# Designing a nanobody against Streptomyces RimI

The target is the ribosomal protein S18 acetylase RimI from Streptomyces: MPLSFETDPAITRELSDGLSSLWADVTNADGAVGFLPPVTPEDIRPDLLNHLAAVDSGRTRMLIGRDETGAVAASAFLALNAHRLKRHWCSVYTVMVHPGAQGKGHGRDLMSAVEKAARDIDGITALRLSCRGGLGLERFYVSCGYHEVGRLPQAIMVSEDDFRDDVTFWLSLT

The starting nanobody, numbered sequentially along its chain, is: DVQLVESGGGLVQPGGSLRLSCAASESIFSGGLLAWYRQGPGEQRELVAVIYVDDDQDYADSVKGRFTISRDNAKNMVYLLMSNLRPEDTAVYYCNRLYYEPWGQGTQVTVSS

In silico complex, binder last:
Amino acid sequence: MPLSFETDPAITRELSDGLSSLWADVTNADGAVGFLPPVTPEDIRPDLLNHLAAVDSGRTRMLIGRDETGAVAASAFLALNAHRLKRHWCSVYTVMVHPGAQGKGHGRDLMSAVEKAARDIDGITALRLSCRGGLGLERFYVSCGYHEVGRLPQAIMVSEDDFRDDVTFWLSLT
Amino acid sequence: DVQLVESGGGLVQPGGSLRLSCAASESIFSGGLLAWYRQGPGEQRELVAVIYVDDDQDYADSVKGRFTISRDNAKNMVYLLMSNLRPEDTAVYYCNRLYYEPWGQGTQVTVSS
């Protein structure tokens, strides 16, 4: 039951629908991926189209994991930096594994594929990502070889009375 | 830089139809994500239609079933066929690659009796 990973597959309607459904399902299972539940795929679509536009323009790389039925079950995006002094690292964002496909191995398999994809980008020597603190994601990314390099206290408002840290992680590829 | 020039707008009665055209200065339409947007008076620009690399389409809920995006790669053109037009469709319409800048001048569509 391993996922099949592909970097920058063709941006078809099927892929767009699969990604918006993946993102909505992750959000509705309380995943920390930029929205609060409940959401529909159509609530997600505008933000997804921004991601896809960045891929289409070459500013971002996209990694897609599919299950044995061909359904989109995992994703990650690698944003390249435009600033000439920062082109040696990229940001990993919107890291998702479908709740129905979540087992201990799929999240690590996704992050291994992200690392492999980053190593295939000329000039990239490090990865940055951020996560919402307090959900166990810090420990997960440490287990993937990342280390915490910064923390913005209470920078993510989950509700009027619930604020979480924005925690920044770094992985050297050298 | 790619230049995109919109045309085909005009004044039309409610229930009418228009076909908007978009010409590109380069052959970007065969391999890119292309879109039509609109901006009503005092409003933000909104996405109304997208055509994917496989020529399949997606639409804003407000225009589903009434608008059709298409492209002609041989002519380097993108189109928006608008039918059953309503007064709320009144806007300046823009074509572009999805969320690409800069914008063209747009073409005005006015739906009024």
């Amino acid at each position: 039951m391993p996922l099949s990973f592909e970097t920058d597959p063709a941006i078809t309607r099927e892929l767009s629908d699969g990604l918006s459904s993946l993102w909505a399902d992750v959000t509705n299972a309380d995943g920390a991926v930029g929205f609060l539940p409940p959401v529909t795929p159509e609530d997600i679509r505008p933000d997804l189209l921004n991601h896809l536009a960045a891929v289409d323009s070459g500013r971002t790389r996209m990694l897609i994991g599919r299950d044995e039925t061909g359904a989109v079950a995992a994703s990650a995006f690698l944003a390249l930096n435009a600033h000439r002094l920062k082109r040696h690292w990229c940001s990993v964002y919107t890291v998702m594994v479908h709740p129905g496909a979540q087992g201990k191995g799929h999240g690590r398999d996704l992050m291994s594929a992200v690392e492999k994809a980053a190593r295939d980008i000329d000039g990239i020597t490090a990865l940055r990502l951020s996560c919402r603190g307090g959900l166990g994601l810090e420990r997960f990314y440490v287990s993937c070889g990342y280390h915490e390099v910064g923390r913005l206290p209470q920078a993510i408002m989950v509700s009027e009375d619930d604020f979480r840290d924005d925690v920044t992680f770094w992985l050297s590829l050298t | 830089d790619v230049q995109l020039v919109e045309s085909g707008g005009g004044l039309v009665q409610p229930g009418g139809s228009l076909r908007l055209s978009c010409a590109a200065s380069e052959s970007i339409f065969s391999g890119g994500l292309l879109a039509w947007y609109r901006q009503g008076p005092g409003e933000q620009r909104e996405l109304v239609a997208v055509i994917y690399v496989d020529d399949d389409q997606d639409y804003a809920d407000s225009v589903k079933g009434r608008f059709t995006i298409s492209r002609d790669n041989a002519k380097n053109m993108v189109y928006l066929l608008m039918s059953n037009l309503r007064p709320e469709d009144t806007a300046v319409y823009y074509c572009n690659r999805l969320y690409y800048e800069p914008w063209g001048q747009g073409t005005q569509v006015t739906v009024s009796s």

Nothing here was measured in a laboratory; all structures and all effects on binding are a model's predictions.

## CDR2 and the target's R13

What happens when D58N removes a negative charge from the binder's CDR2? Predicted affinity rises. D58 lies against target R13 and forms a salt bridge with target R45, whereas N58 keeps just a hydrogen bond to R45. Meanwhile, the binder's D56 gains a salt bridge with R13, so removing one acid may let its neighbor pair better with that arginine. This variant becomes the parent sequence, the best design so far and the base for further mutations.

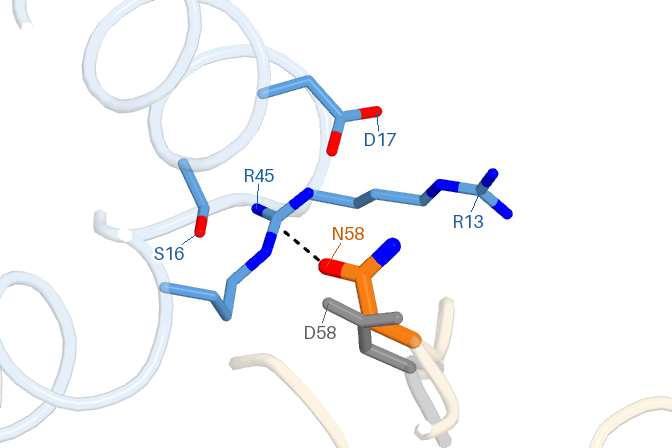
D58N near target R13, S16, D17 and R45, with the old side chain in gray, the new one in orange and target residues in blue. In every panel, a dashed line is a polar contact in that particular model; the description keeps to bonds found in a majority of the models.

Can leucine stand in for the CDR2 tyrosine, as in Y52L? The result is a large predicted loss. Y52 rests on target I11, T12, R13 and S16 and hydrogen-bonds to S16, while leucine only grazes them. The binder's Q57 and N58 also lose their hydrogen bonds to R13 and R45, although D54 and Y99 form new ones. Hydrophobicity alone seems insufficient here without the ring's broad face and its hydroxyl.

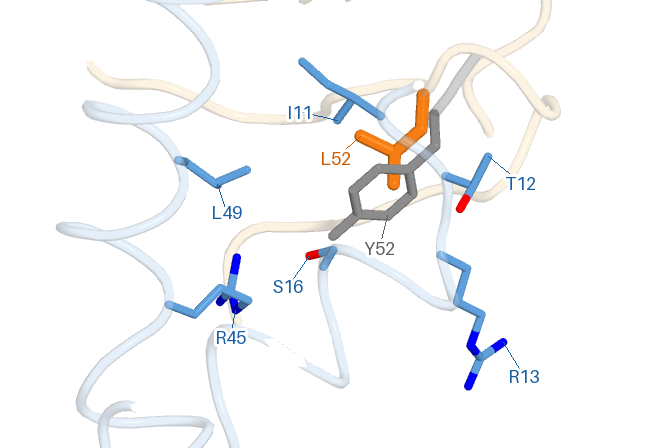
Y52L with target I11, T12, R13, S16, R45 and L49.

How does a charge reversal in the same loop, D54K, fare? It is computed to be unfavorable. Either side chain sits against target T12, but the binder's D56 trades its salt bridge with R13 for a backbone hydrogen bond and a contact with T12, and N58 gains a hydrogen bond to target D17. A positive charge so near R13 may disturb the loop's pairing with it.

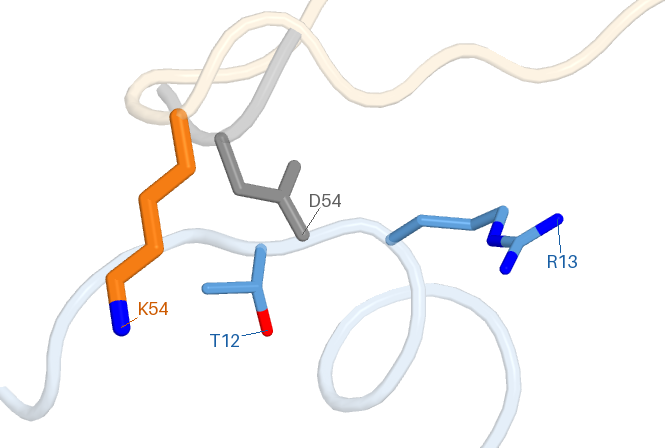
D54K beside target T12 and R13.

Is a hydroxyl on a small side chain enough, as in Y52S? Predicted affinity falls sharply, and the model cannot place the binder with confidence. There are thus no new contacts to read. Serine probably can neither cover the target's I11 to R13 stretch nor reach S16 as tyrosine does.

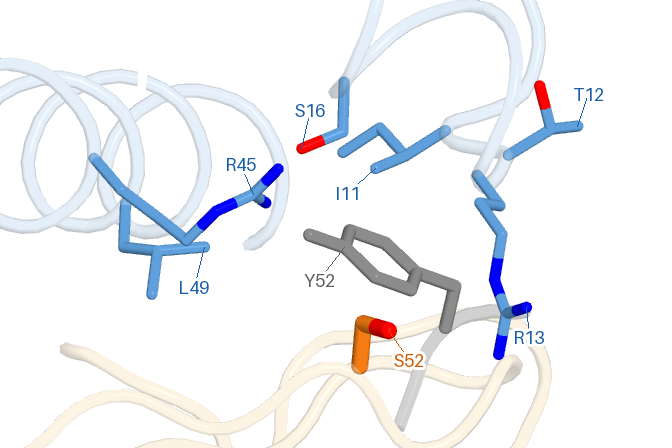
Y52S with target I11, T12, R13, S16, R45 and L49.

## CDR1 and CDR2

What does a long, charged side chain do in CDR1, with G32R? It brings a predicted gain. Glycine hardly meets the target's D56, a helix residue, but arginine lies against it, and the binder's N58 adds a hydrogen bond to target D17. Reach and a positive charge plausibly suit this acidic spot. G32R joins D58N in the parent sequence.

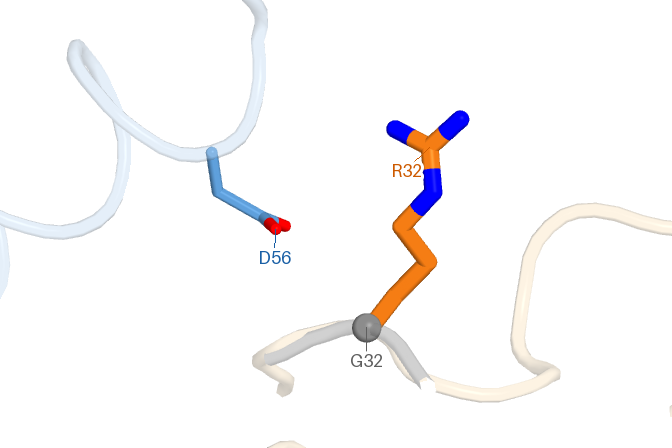
G32R next to target D56.

Does the neighboring position take a positive charge too, in L33K? This mutation is computed to be strongly unfavorable, and no reliable pose emerges. In the parent sequence, L33 nestles against target L52 and A53 while its backbone hydrogen-bonds to target D56. Lysine would probably bury a charge against nonpolar side chains, a cost that the nearby acid does not appear to repay.

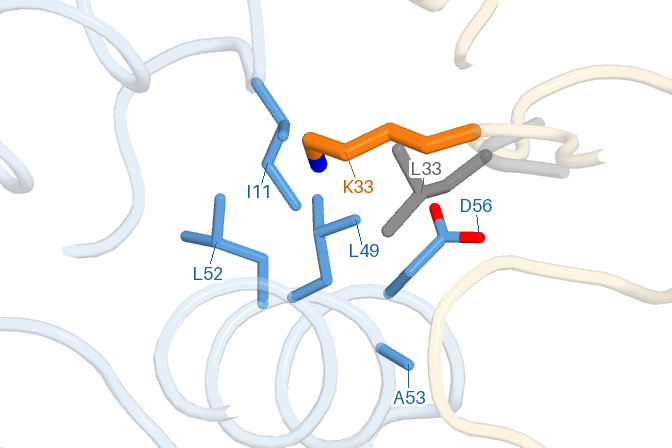
L33K, laid onto the earlier design's pose, with target I11, L49, L52, A53 and D56.

What comes of shortening a CDR2 side chain with Q57S? Predicted affinity rises. Glutamine and serine make the same backbone hydrogen bond to target R13, so the local contact does not explain the gain. Elsewhere, the binder's L33 settles against target D56, R97 gains a salt bridge with that acid, and Y99 meets target L49 as binder L47 leaves it. The nanobody may simply seat itself a little differently. The parent sequence now carries G32R/Q57S/D58N.

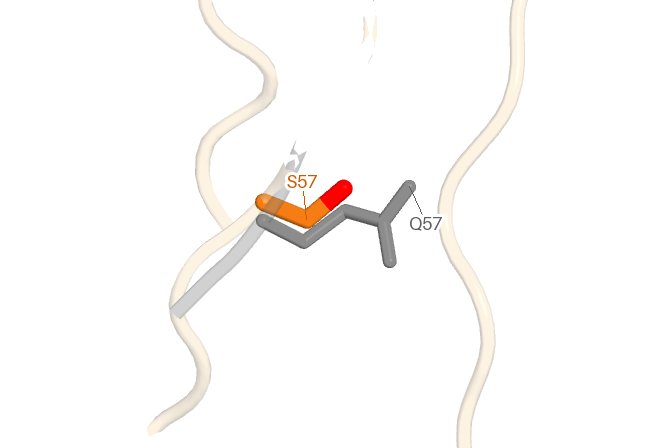
Q57S, with no target residue close enough to be drawn.

Could arginine, long and flat at its tip, replace tyrosine in Y52R? The predicted loss is large, with no trustworthy placement of the binder. By now Y52 touches target L49 as well as I11, T12, R13 and S16. Arginine would bring a positive charge to a partly nonpolar site beside the target's own R13, probably a poor exchange for an aromatic ring.

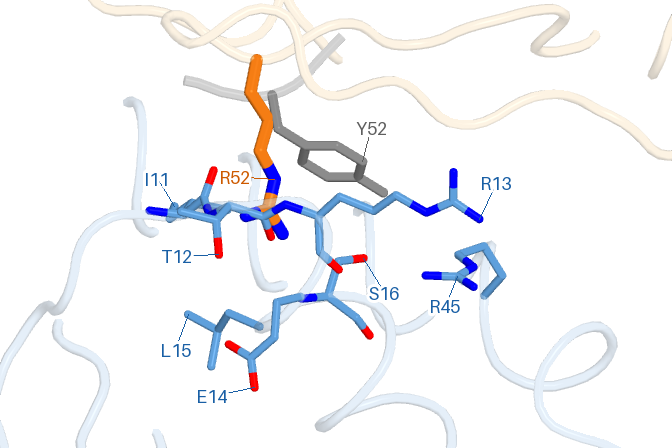
Y52R, laid onto the earlier design's pose, with target I11, T12, R13, E14, L15, S16 and R45.

## Side chains around the target's L49

Does it matter where a CDR3 side chain branches, as in L98I? The swap is computed to be unfavorable. Leucine spans target L49 and A53, while isoleucine keeps only A53. The binder also loses R32's packing and R97's salt bridge at target D56, along with Y99's contact with L49. Branching closer to the backbone may fit this helix face less well and shift the residues around it.

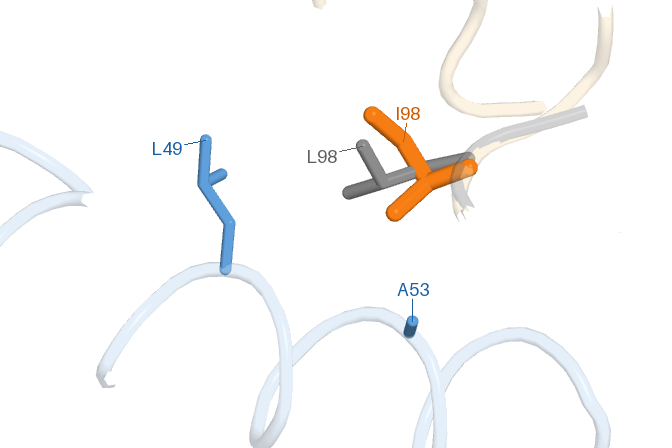
L98I facing target L49 and A53.

How does a larger aromatic ring behave, in Y52W? Predicted affinity falls, though less steeply than with leucine, serine or arginine. Tryptophan covers the same target residues as tyrosine and adds L52, but lacks the hydrogen bond to S16. The binder's V50 loses target L49, and N58 gives up its hydrogen bond to R45 while meeting R13. A ring seems to preserve the pose, with tyrosine's size and hydroxyl the closer match.

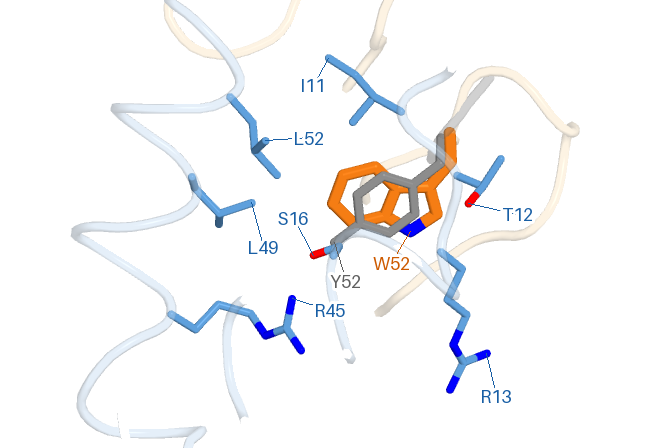
Y52W with target I11, T12, R13, S16, R45, L49 and L52.

## Around the target's D56

With Q57S in place, what does returning to glycine with R32G do? It gives a predicted loss. In the current parent sequence, R32 both lies against target D56 and hydrogen-bonds to its backbone, whereas glycine scarcely touches it. The reversal agrees with the earlier G32R result and suggests that this side chain still contributes.

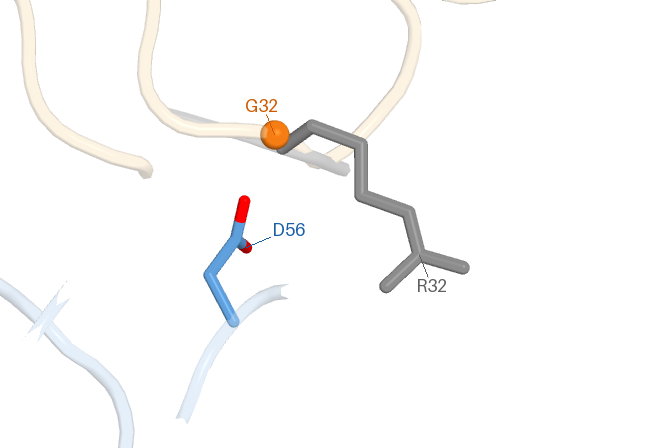
R32G next to target D56.

What if a CDR3 charge is flipped, by R97E? The variant is computed to be unfavorable. R97 forms a salt bridge with target D56, and glutamate finds no lasting contact with the target at all. Besides removing the ion pair, the mutation puts an acid near an acid, which likely adds repulsion.

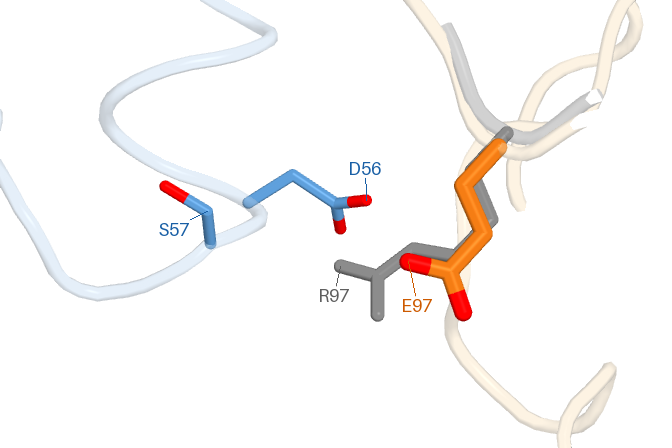
R97E near target D56 and S57.

Can one basic residue substitute for another, in R32K? Predicted affinity is essentially unchanged. Lysine reproduces both the packing on target D56 and the hydrogen bond to its backbone. The position appears to need a long, positive hydrogen-bond donor, with no special demand for arginine's guanidinium group. The parent sequence keeps R32.

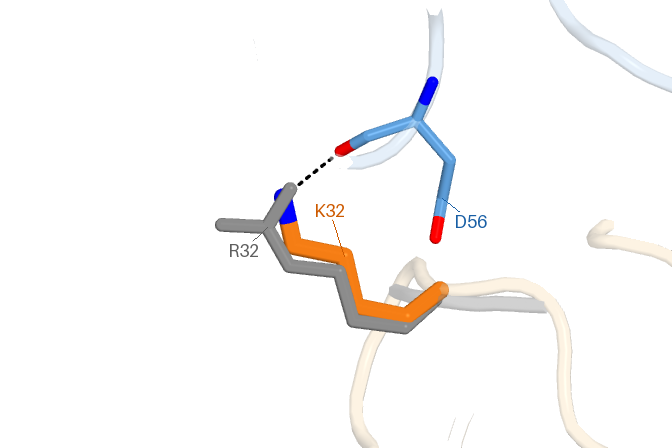
R32K next to target D56.

## CDR3 and the other binding loops

How does a polar ring do in CDR3, with L98H? The outcome is a predicted loss. Histidine keeps target A53 but leaves L49, turning to touch and hydrogen-bond with target R59. The binder's R97 loses its salt bridge and Y99 loses L49 and A53, despite new contacts from L33, L47 and N58. As with isoleucine, leaving L49 goes with a loosening of CDR3, which an added hydrogen bond apparently cannot offset.

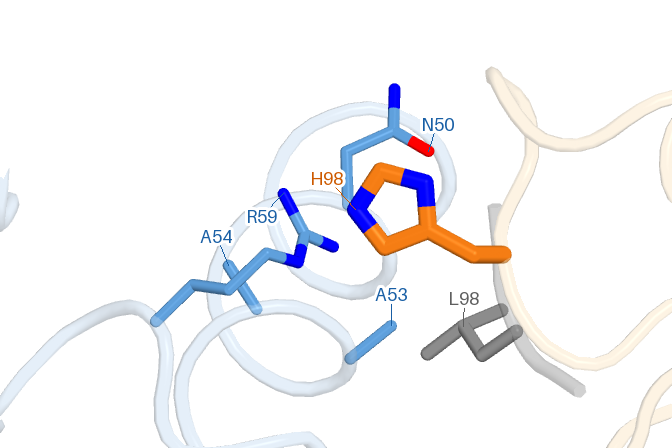
L98H with target N50, A53, A54 and R59, the old binder laid onto the new pose.

Can a flexible chain do the work of the next residue's ring, in Y99M? Predicted affinity falls. Y99 lies across target L49, N50 and A53, while methionine reaches only N50. The salt bridge to target D56 passes from binder R97 to R32, and binder L47 and Y100 pick up target L49 and A54. These rearrangements seem not to replace the broad ring on the helix.

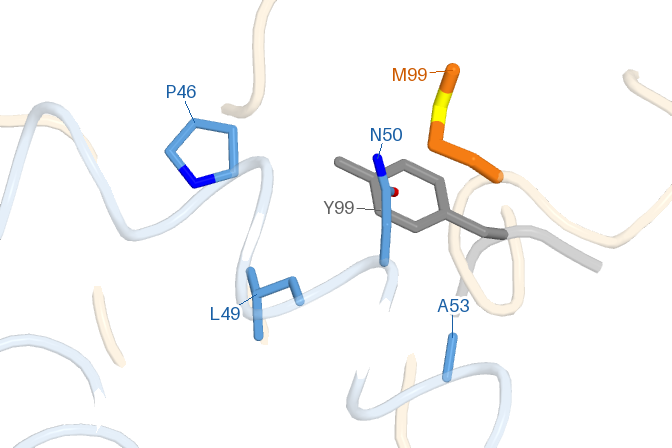
Y99M with target P46, L49, N50 and A53.

With target R13 so close, what does an acid do in CDR2, through Y52D? It is computed to be highly unfavorable, and the binder's position becomes uncertain. Aspartate is too short to be likely to reproduce tyrosine's cover of target I11, T12, R13, S16 and L49, and its charge may be costly to bury. Neither charge tried here substitutes for the ring.

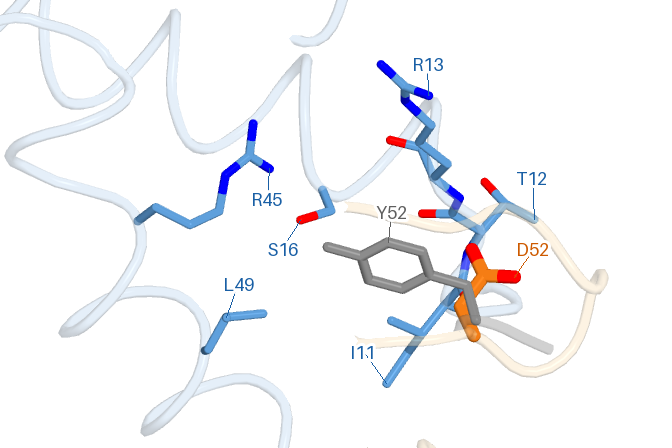
Y52D, laid onto the earlier design's pose, with target I11, T12, R13, S16, R45 and L49.

Would a short polar side chain serve in CDR1, as in R32S? This variant shows a predicted loss. Like glycine, serine makes only glancing contact with target D56 and lacks arginine's hydrogen bond to its backbone; binder N58 gains a contact with target R13. Reach, positive charge or both seem to matter, and these variants do not separate the two.

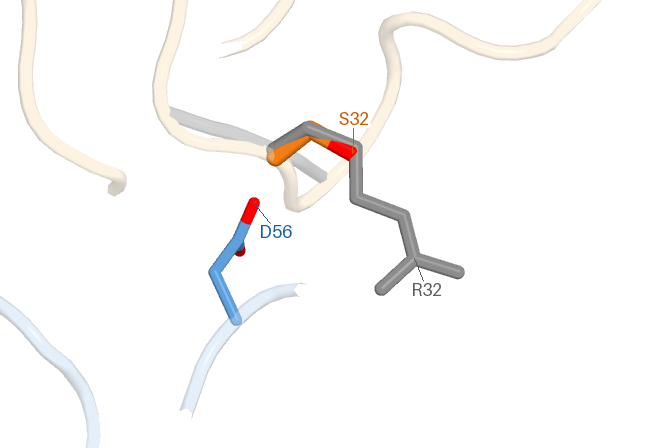
R32S next to target D56.

## The interface as a whole

The best design is G32R/Q57S/D58N, with a confidently modelled interface and a large predicted gain over the start: DVQLVESGGGLVQPGGSLRLSCAASESIFSGRLLAWYRQGPGEQRELVAVIYVDDDSNYADSVKGRFTISRDNAKNMVYLLMSNLRPEDTAVYYCNRLYYEPWGQGTQVTVSS

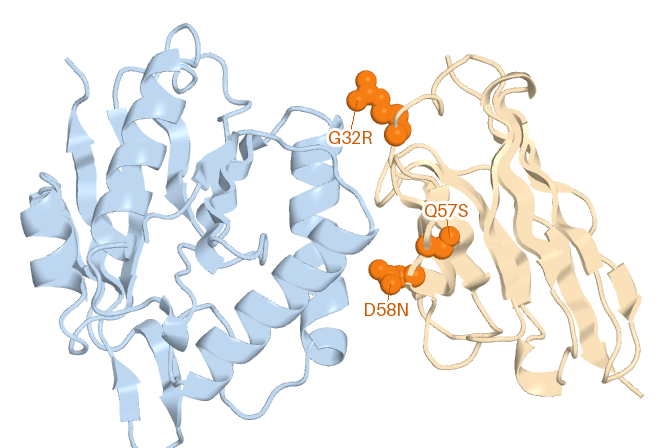
The final complex, with the target in pale blue, the binder in pale orange and the side chains that differ from the start as orange spheres.

At the target's I11 to S16 stretch, the predictions favor tyrosine at binder position 52, supplying both a broad ring and a hydrogen bond to S16. Tryptophan costs predicted affinity, and small, aliphatic or charged replacements cost far more. Around it they favor aspartate over lysine at 54, serine over glutamine at 57 and asparagine over aspartate at 58. Binder V53 pairs its backbone with target I11 and binder D56 pairs with R13, though neither was varied.

On the helix bearing target L49, L52 and A53, the predictions favor nonpolar cover from the binder's L33, L98 and Y99. Shape counts, since even isoleucine at 98 falls short. At target D56, they favor arginine or lysine at binder position 32 and arginine at 97.

The changes to avoid, by these predictions, are a charge at binder position 33 or 52, an acid at 97, a short side chain at 32, and replacements at 98 or 99 that give up the target's L49.